# A nanobody against a Nocardioides STAS domain-containing protein

## The starting interface

The starting design was a nanobody (VHH) of 112 residues, directed at a STAS domain-containing protein from Nocardioides. All structures and binding effects here are model predictions, and experiments might show something different.

Target sequence: MHFHQFTAVQHGDAVTLGGVIDELSLHELRTVLEHKVGKGALVVDLSHVEYLASIGVNELVAALRRAPSDSPVTLRAVRGSIAQVVMEMNGLPHATELTLPVEERSREVEAH

Starting nanobody: EVQLVESGGGLVQAGGSLRLSCVASGISSNLYAMAWYRQPPGNERDWVATILGDKTAYADSVKGRFTVSRDNAKNTLYLQMNSLEPEDTATYYCWDYMQYIWGQGTLVTVSS

Modelled complex:
Amino acid sequence: MHFHQFTAVQHGDAVTLGGVIDELSLHELRTVLEHKVGKGALVVDLSHVEYLASIGVNELVAALRRAPSDSPVTLRAVRGSIAQVVMEMNGLPHATELTLPVEERSREVEAH
Amino acid sequence: EVQLVESGGGLVQAGGSLRLSCVASGISSNLYAMAWYRQPPGNERDWVATILGDKTAYADSVKGRFTVSRDNAKNTLYLQMNSLEPEDTATYYCWDYMQYIWGQGTLVTVSS
Repeated sequence: MHFHQFTAVQHGDAVTLGGVIDELSLHELRTVLEHKVGKGALVVDLSHVEYLASIGVNELVAALRRAPSDSPVTLRAVRGSIAQVVMEMNGLPHATELTLPVEERSREVEAH
Repeated sequence: EVQLVESGGGLVQAGGSLRLSCVASGISSNLYAMAWYRQPPGNERDWVATILGDKTAYADSVKGRFTVSRDNAKNTLYLQMNSLEPEDTATYYCWDYMQYIWGQGTLVTVSS
């Protein structure tokens, strides 16, 4: 497997996650979510995540449950991406995008 | 070197059936996380179905008509397509989430 390292890129009210979410990256994921959850509405985009382990799903569930009603967390992924499918199979609420941003998909495939 | 090769496409009447095959050549993964996509003429590639371990997921437009399956002994992914409609006309591709590779595609034409 040729997976990329975990990344979290912040864009205003959004965080774009990429690479591998598993036990090795869980601390980084938790740190990002702890700094962002509860500080305004947050979109977490998982379209570029290459692997999402069950412990990562659990962390995302915890973030959804911790979010105050006035600062909700929305999980988002493009339809058919591995993260979208994993979230769907686990019953995790999320918004499904119909198309990938071509630039982001191409950069992910090419970049490494 | 790992390659994915689709086959089984062709011309079929509406209401008919086809089974597509995707054979992984070379030393590859166990086909644990695989998908079928399709690209209708002049359109973007659309997600069709995913198999992830023992679980499957389908696009709404094919649910109940298409079945994805895997035979690890033959290193082959299948897509059984029943009750075909003209809007199913497309080039069908298999995708390996773990190896990050596409097949070359097989054309399915459904005539009315």

Numbering runs sequentially along each chain and follows no antibody scheme.

The nanobody sat across a target helix and the loop leading into it. In its framework, Y37 hydrogen-bonded to the backbone of target G80, and W47 lay against target R79, G80 and V85. CDR2 covered the helix, with T50 on target V85, L52 on target I82 and M89, and K55 on that same methionine. In CDR3, Y97 hydrogen-bonded to the target's G80 backbone and rested on its S81 and I82, while M98 met its F3.

All substitutions were in the nanobody. Each variant was made from and compared with the reference, meaning the best design up to that point.

## The helix face and CDR3 position 100

With T50E+Y100S, predicted affinity fell sharply, and no reliable binding pose emerged. T50 had rested on target V85, while Y100 in CDR3 only grazed target R105. Placing a carboxylate against valine was plausibly costly, though the substitutions were not tested apart.

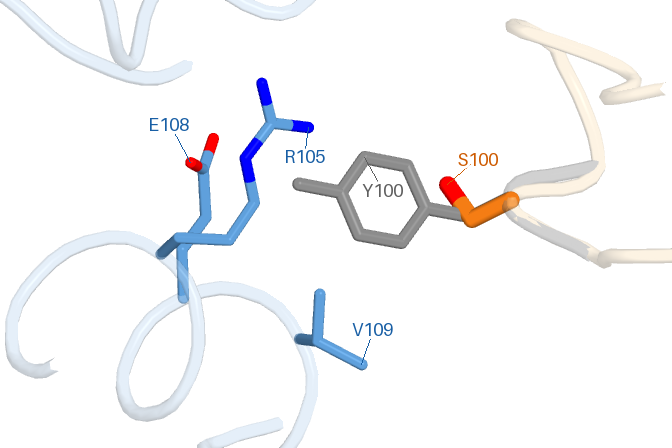
Y100S overlaid on the reference pose near target R105, E108 and V109, with the old side chain gray, the new one orange and target residues blue. The close-ups each come from a single predicted structure, whose polar contacts are dashed; a bond that most other predictions lack is treated as absent in the text.

L52H+M98T also brought a steep fall in predicted affinity, leaving the complex unresolved. L52 had covered target I82 and M89, and M98 had touched target F3. Both replacements were more polar and probably suited these greasy surfaces less well.

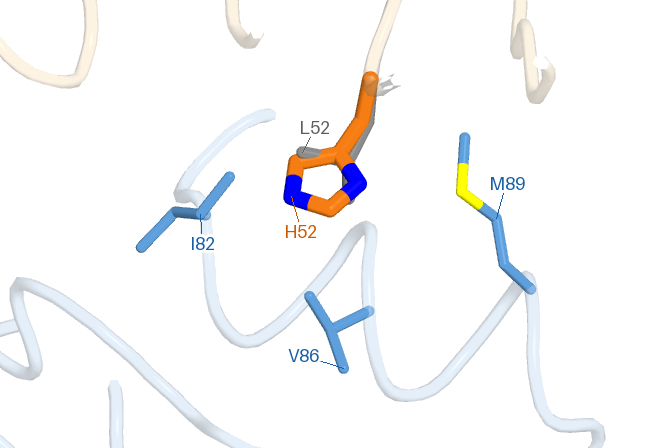
L52H overlaid on the reference pose beside target I82, V86 and M89.

A57I, in CDR2, lowered predicted affinity greatly and gave no dependable pose. The alanine had only brushed target V85 and M89, so lost contacts hardly explain the result. Isoleucine branches right next to the backbone and may have been awkward to fit here.

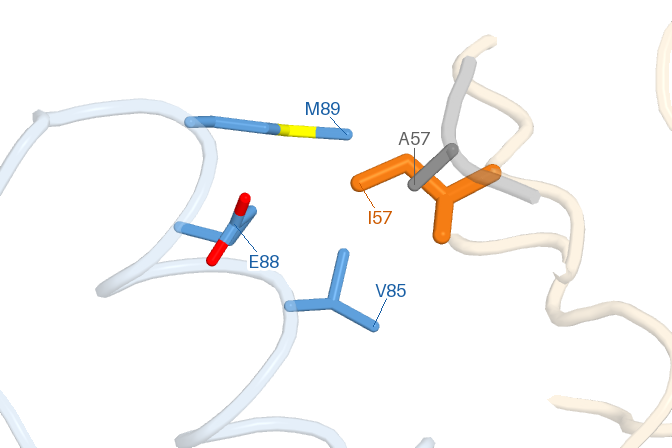
A57I near target V85, E88 and M89.

Y100K raised predicted affinity. Where tyrosine had skimmed target R105, lysine lay against target E50 and formed a salt bridge with it. A flexible, positive side chain apparently made use of an acidic partner that the ring had missed. This variant became the reference.

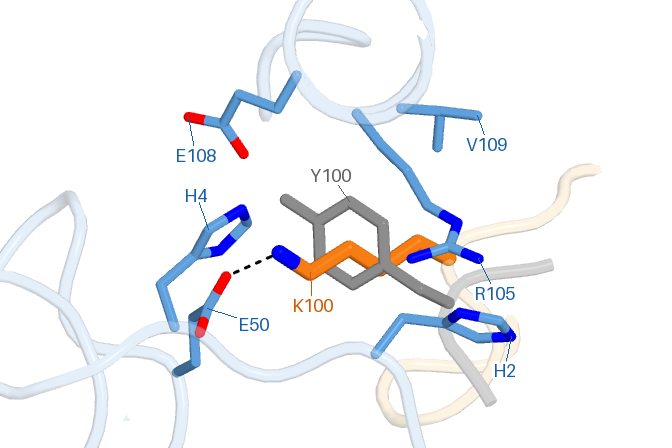
Y100K among target H2, H4, E50 and R105.

## The G80 loop and its neighbours

Predicted affinity fell steeply for T50D+A57G+Y97E, which could not be placed with confidence. In the reference, T50 touched target V85, A57 touched target M89, and Y97 engaged target G80, S81 and I82. Adding acids and removing a ring probably spoiled this largely uncharged patch.

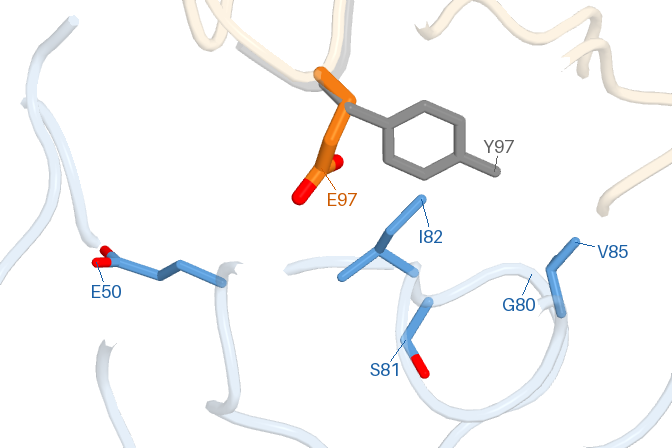
Y97E overlaid on the reference pose by target G80, S81 and I82.

T50S+L52A+K100Q likewise produced a large fall in predicted affinity and an uncertain pose. Serine and alanine offered less carbon to the target's V85, I82 and M89, and neutral glutamine could not form a salt bridge with its E50. Any of these could have contributed.

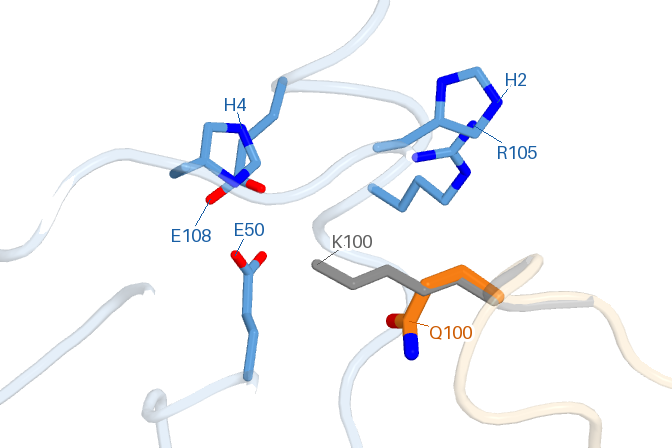
K100Q overlaid on the reference pose near target H2, H4 and E50.

For T50S+Y97W+K100D, predicted affinity dropped a long way, with no trustworthy complex. Aspartate would be expected to repel target E50, which lysine had paired with. Tryptophan also lacked tyrosine's hydroxyl at the target's G80 loop, and serine removed a methyl group beside its V85.

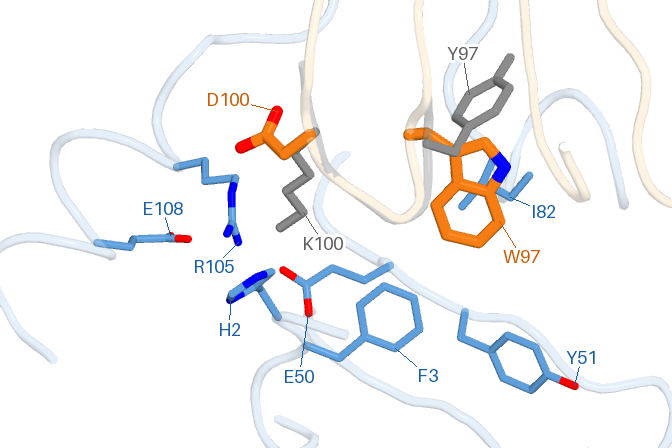
Y97W+K100D overlaid on the reference pose, with target F3, E50, Y51 and I82.

Y97F alone made predicted affinity fall sharply. The ring still lay on target S81 and I82, but its hydrogen bond to the target's G80 backbone was gone and the nanobody shifted. Y37 lost its bond to that backbone, L52 left target M89, and K100 lost its salt bridge. New contacts from nanobody N30 and Y32 to target M1, and from A33 to target I82, did not compensate. Since only a hydroxyl was removed, that group appeared to hold the pose in register.

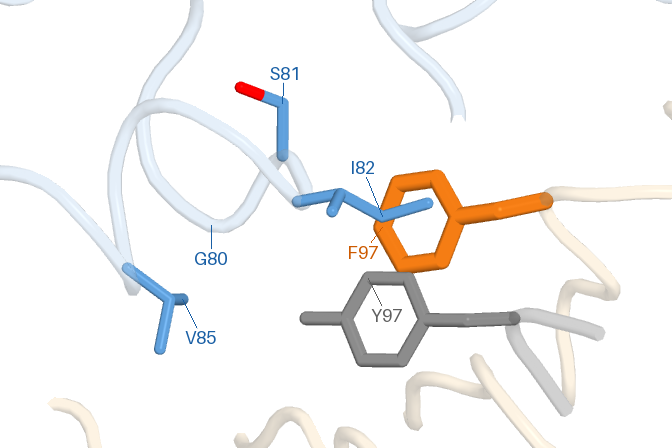
Y97F beside target G80, S81 and I82.

## The aromatic patch and the helix rim

Predicted affinity rose with K55R+M98F. Arginine kept lysine's contact with target M89 and added a hydrogen bond to its backbone. Phenylalanine reached target Y51 as well as F3, plausibly because a broad ring suited these aromatic neighbours. L52 lost touch with target I82. The gain could not be divided between the substitutions, and both were carried forward.

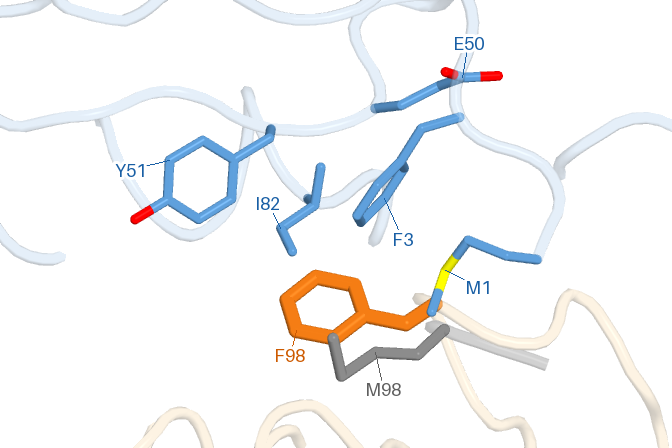
M98F with target F3, E50 and Y51.

A57L+F98Y+Q99K lifted predicted affinity further. Leucine turned a glancing contact into packing against target V85 and E88; unlike isoleucine, it branches away from the backbone, which may have helped it fit. Tyrosine stayed on target F3 and Y51. In CDR3, Q99's backbone had hydrogen-bonded to target H2, whereas K99 found no lasting partner. L52 regained target I82, and W47 lost target V85. No substitution was isolated, and all three entered the reference.

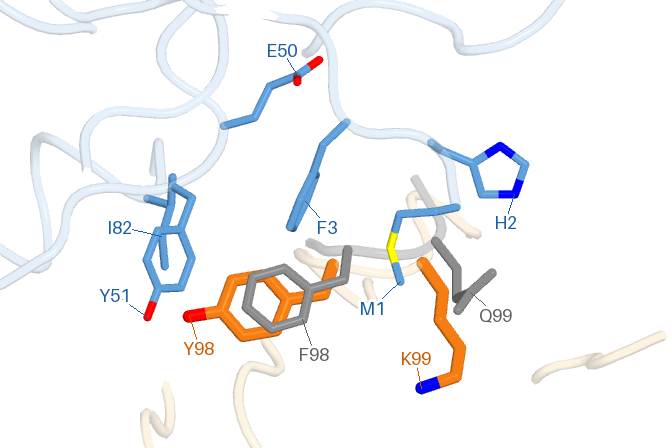
F98Y+Q99K near target H2, F3 and Y51.

L52I+R55Q+Y98H sent predicted affinity far down, and no convincing pose was found. The substitutions reshaped the side chain on target I82 and M89, shortened the other one on that methionine, and set a smaller, more polar ring against target F3 and Y51. Their separate costs remained unknown.

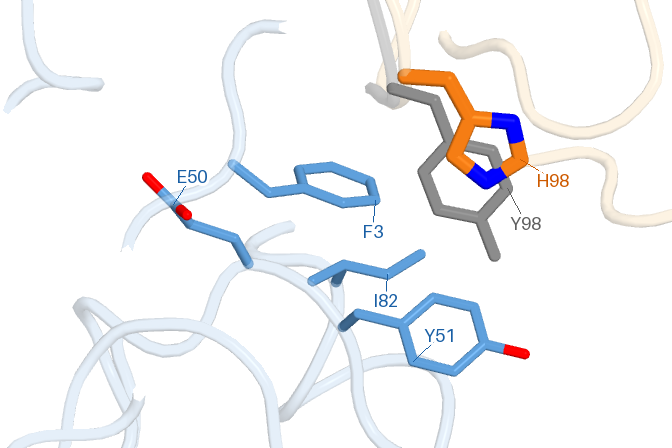
Y98H overlaid on the reference pose beside target F3 and Y51.

With T56G+Y98W, predicted affinity fell. Position 56 in CDR2 only skirted target M89, before and after. Tryptophan kept target F3 and gained a hydrogen bond to the backbone of target E50, but gave up target Y51. The larger ring may have fitted less well, or glycine may have loosened CDR2.

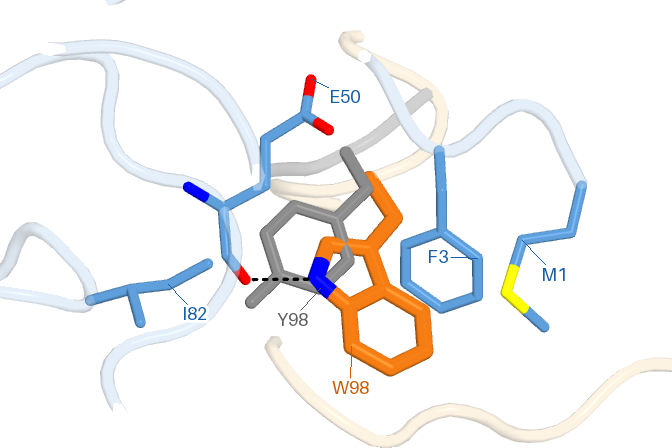
Y98W near target F3, E50 and I82, with the old binder laid onto the new pose.

## The helix face and target E50

L52D+K100H caused a steep fall in predicted affinity and left the binding mode undetermined. Aspartate put charge where leucine had covered target I82 and M89. Histidine, shorter and mostly neutral, was an unlikely substitute for K100, which in this reference paired with target E50 and also hydrogen-bonded to the backbone of target H2.

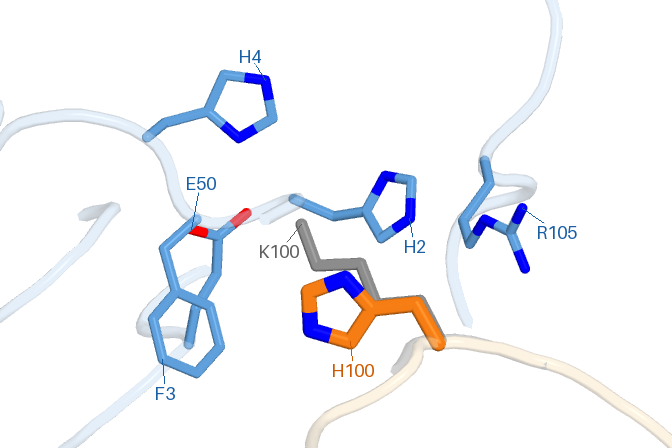
K100H overlaid on the reference pose among target H2, H4 and E50.

L57N lowered predicted affinity. Asparagine touched target M89 in place of leucine's partners, target V85 and E88, and K100 lost its hydrogen bond to target H2. This suggested that leucine's nonpolar bulk was useful on the helix.

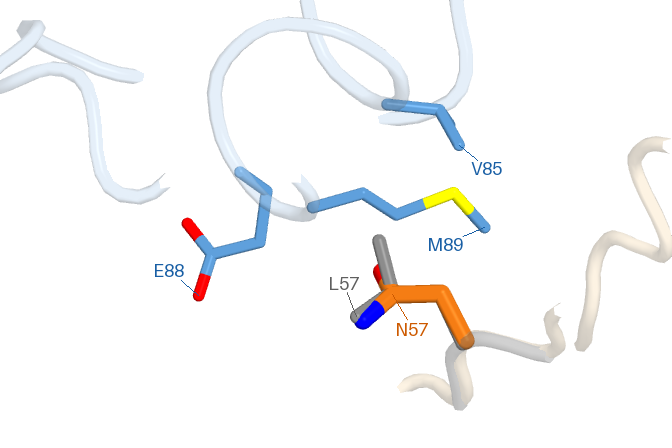
L57N beside target V85, E88 and M89.

Predicted affinity dropped heavily under T50G+R55H, with no credible pose. Glycine left no side chain to meet target V85, and histidine lacked the reach of the arginine that had lain along target M89. Thinner coverage of the helix was a plausible cause.

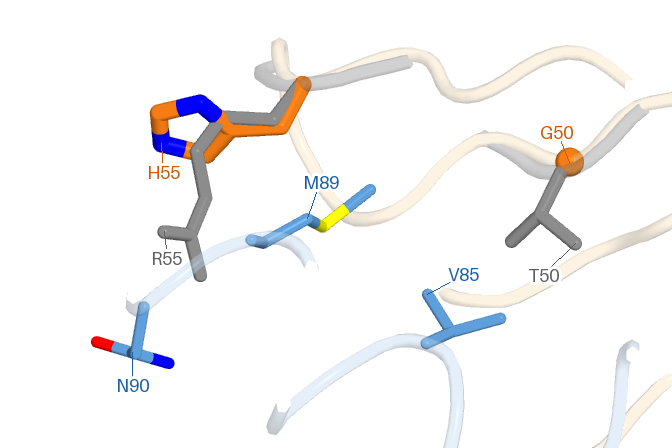
T50G+R55H overlaid on the reference pose with target V85, M89 and N90.

## The loop, the helix and the target's N-terminus

L57T+Y97F gave a large fall in predicted affinity. Threonine kept target V85 but lost target E88, and phenylalanine kept its packing without the bond to target G80. The nanobody shifted: Y37 traded that glycine for target L100, L52 left target M89, and Y98 left target Y51. Meanwhile A33 met target I82 and T50 bonded to the target's G80 backbone. The resemblance to Y97F alone pointed to the missing hydroxyl.

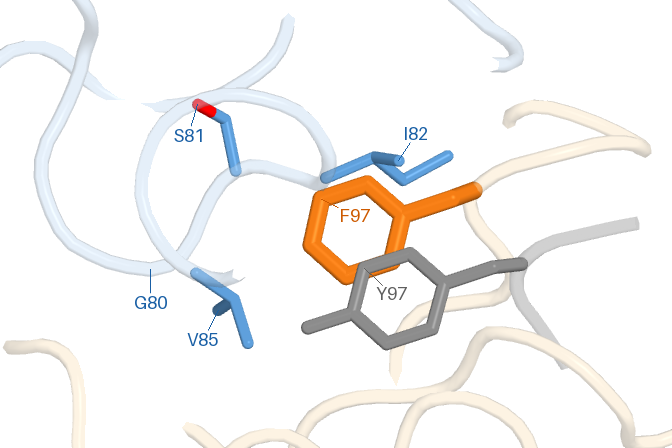
Y97F with target G80, S81, I82 and V85.

T50R+Y97N cut predicted affinity severely and yielded no settled complex. Arginine brought bulk and charge to the spot where threonine had met target V85. Asparagine could form hydrogen bonds, but was probably too short to reach target G80 and cover target S81 and I82 as tyrosine had.

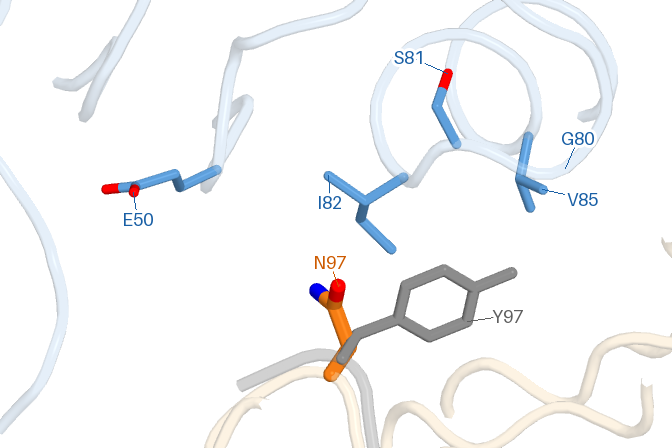
Y97N overlaid on the reference pose near target G80, S81 and I82.

With K100L, predicted affinity fell sharply. Leucine settled on target M1 and F3, abandoning the salt bridge to target E50 and the hydrogen bond to target H2. The pose moved, and L52 lost target I82. Nonpolar contact apparently could not replace lysine's polar interactions.

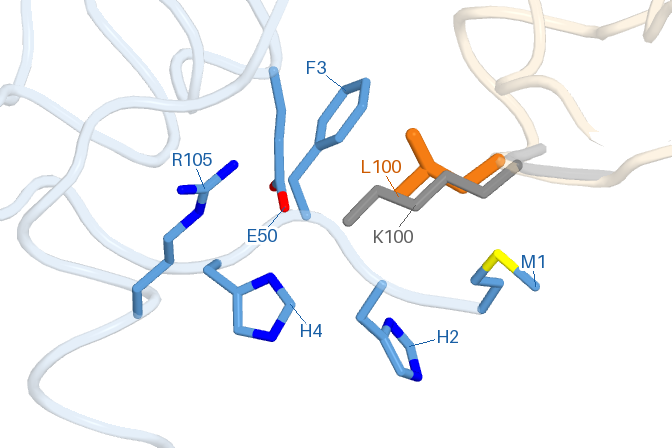
K100L among target M1, H2, F3 and E50.

L52N+K99R resulted in a steep fall in predicted affinity, without a reliable pose. K99 had no persistent target contact, and arginine preserved its charge. The likelier cause was therefore the polar amide replacing leucine against target I82 and M89, although it was not tested alone.

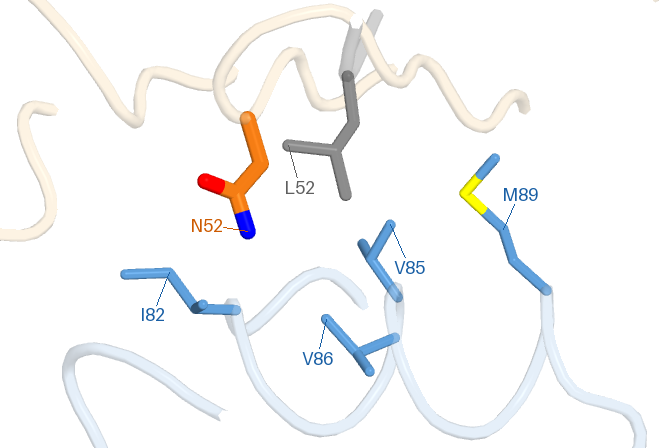
L52N overlaid on the reference pose beside target I82, V86 and M89.

## What the target wants from a binder

The best design overall was the variant made with A57L+F98Y+Q99K, which differed from the start by K55R+A57L+M98Y+Q99K+Y100K. Its predicted affinity was far higher than the start's, and its interface was modelled with confidence.

Final nanobody: EVQLVESGGGLVQAGGSLRLSCVASGISSNLYAMAWYRQPPGNERDWVATILGDRTLYADSVKGRFTVSRDNAKNTLYLQMNSLEPEDTATYYCWDYYKKIWGQGTLVTVSS

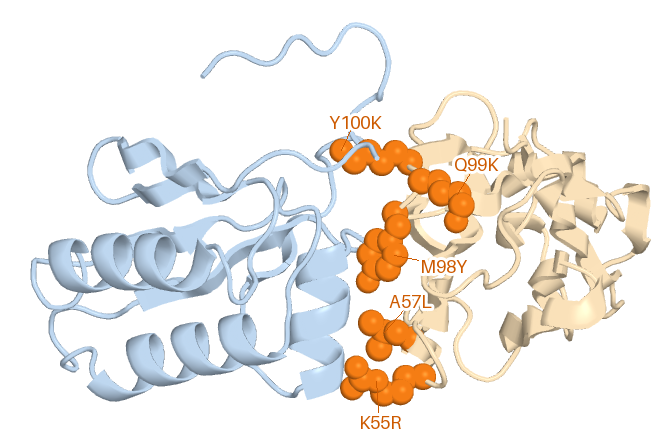
The whole final complex, with the target pale blue, the nanobody pale orange and side chains that differ from the start as orange spheres.

The predictions favored hydrogen bonds to the backbone of target G80 from nanobody Y37 and Y97, with W47 packed alongside. They also favored lysine at nanobody position 100, reaching target E50 and H2. Single substitutions supported Y97 and K100 most directly.

On the helix, the preferred arrangement was compact T50 on target V85, L52 on target I82 and M89, long R55 along that methionine, and L57 on target V85 and E88. The target's F3 and Y51 were best served by phenylalanine or tyrosine at nanobody position 98. The evidence for positions 50, 52, 55 and 98 came only from combined substitutions, and K99 showed no clear benefit of its own.

The predictions argued against removing the nanobody's Y97 hydroxyl, replacing K100 with leucine, or putting isoleucine or asparagine at position 57. Less directly, they discouraged charged or smaller residues at 50, polar or smaller ones at 52, and an acid at 100 facing the target's E50.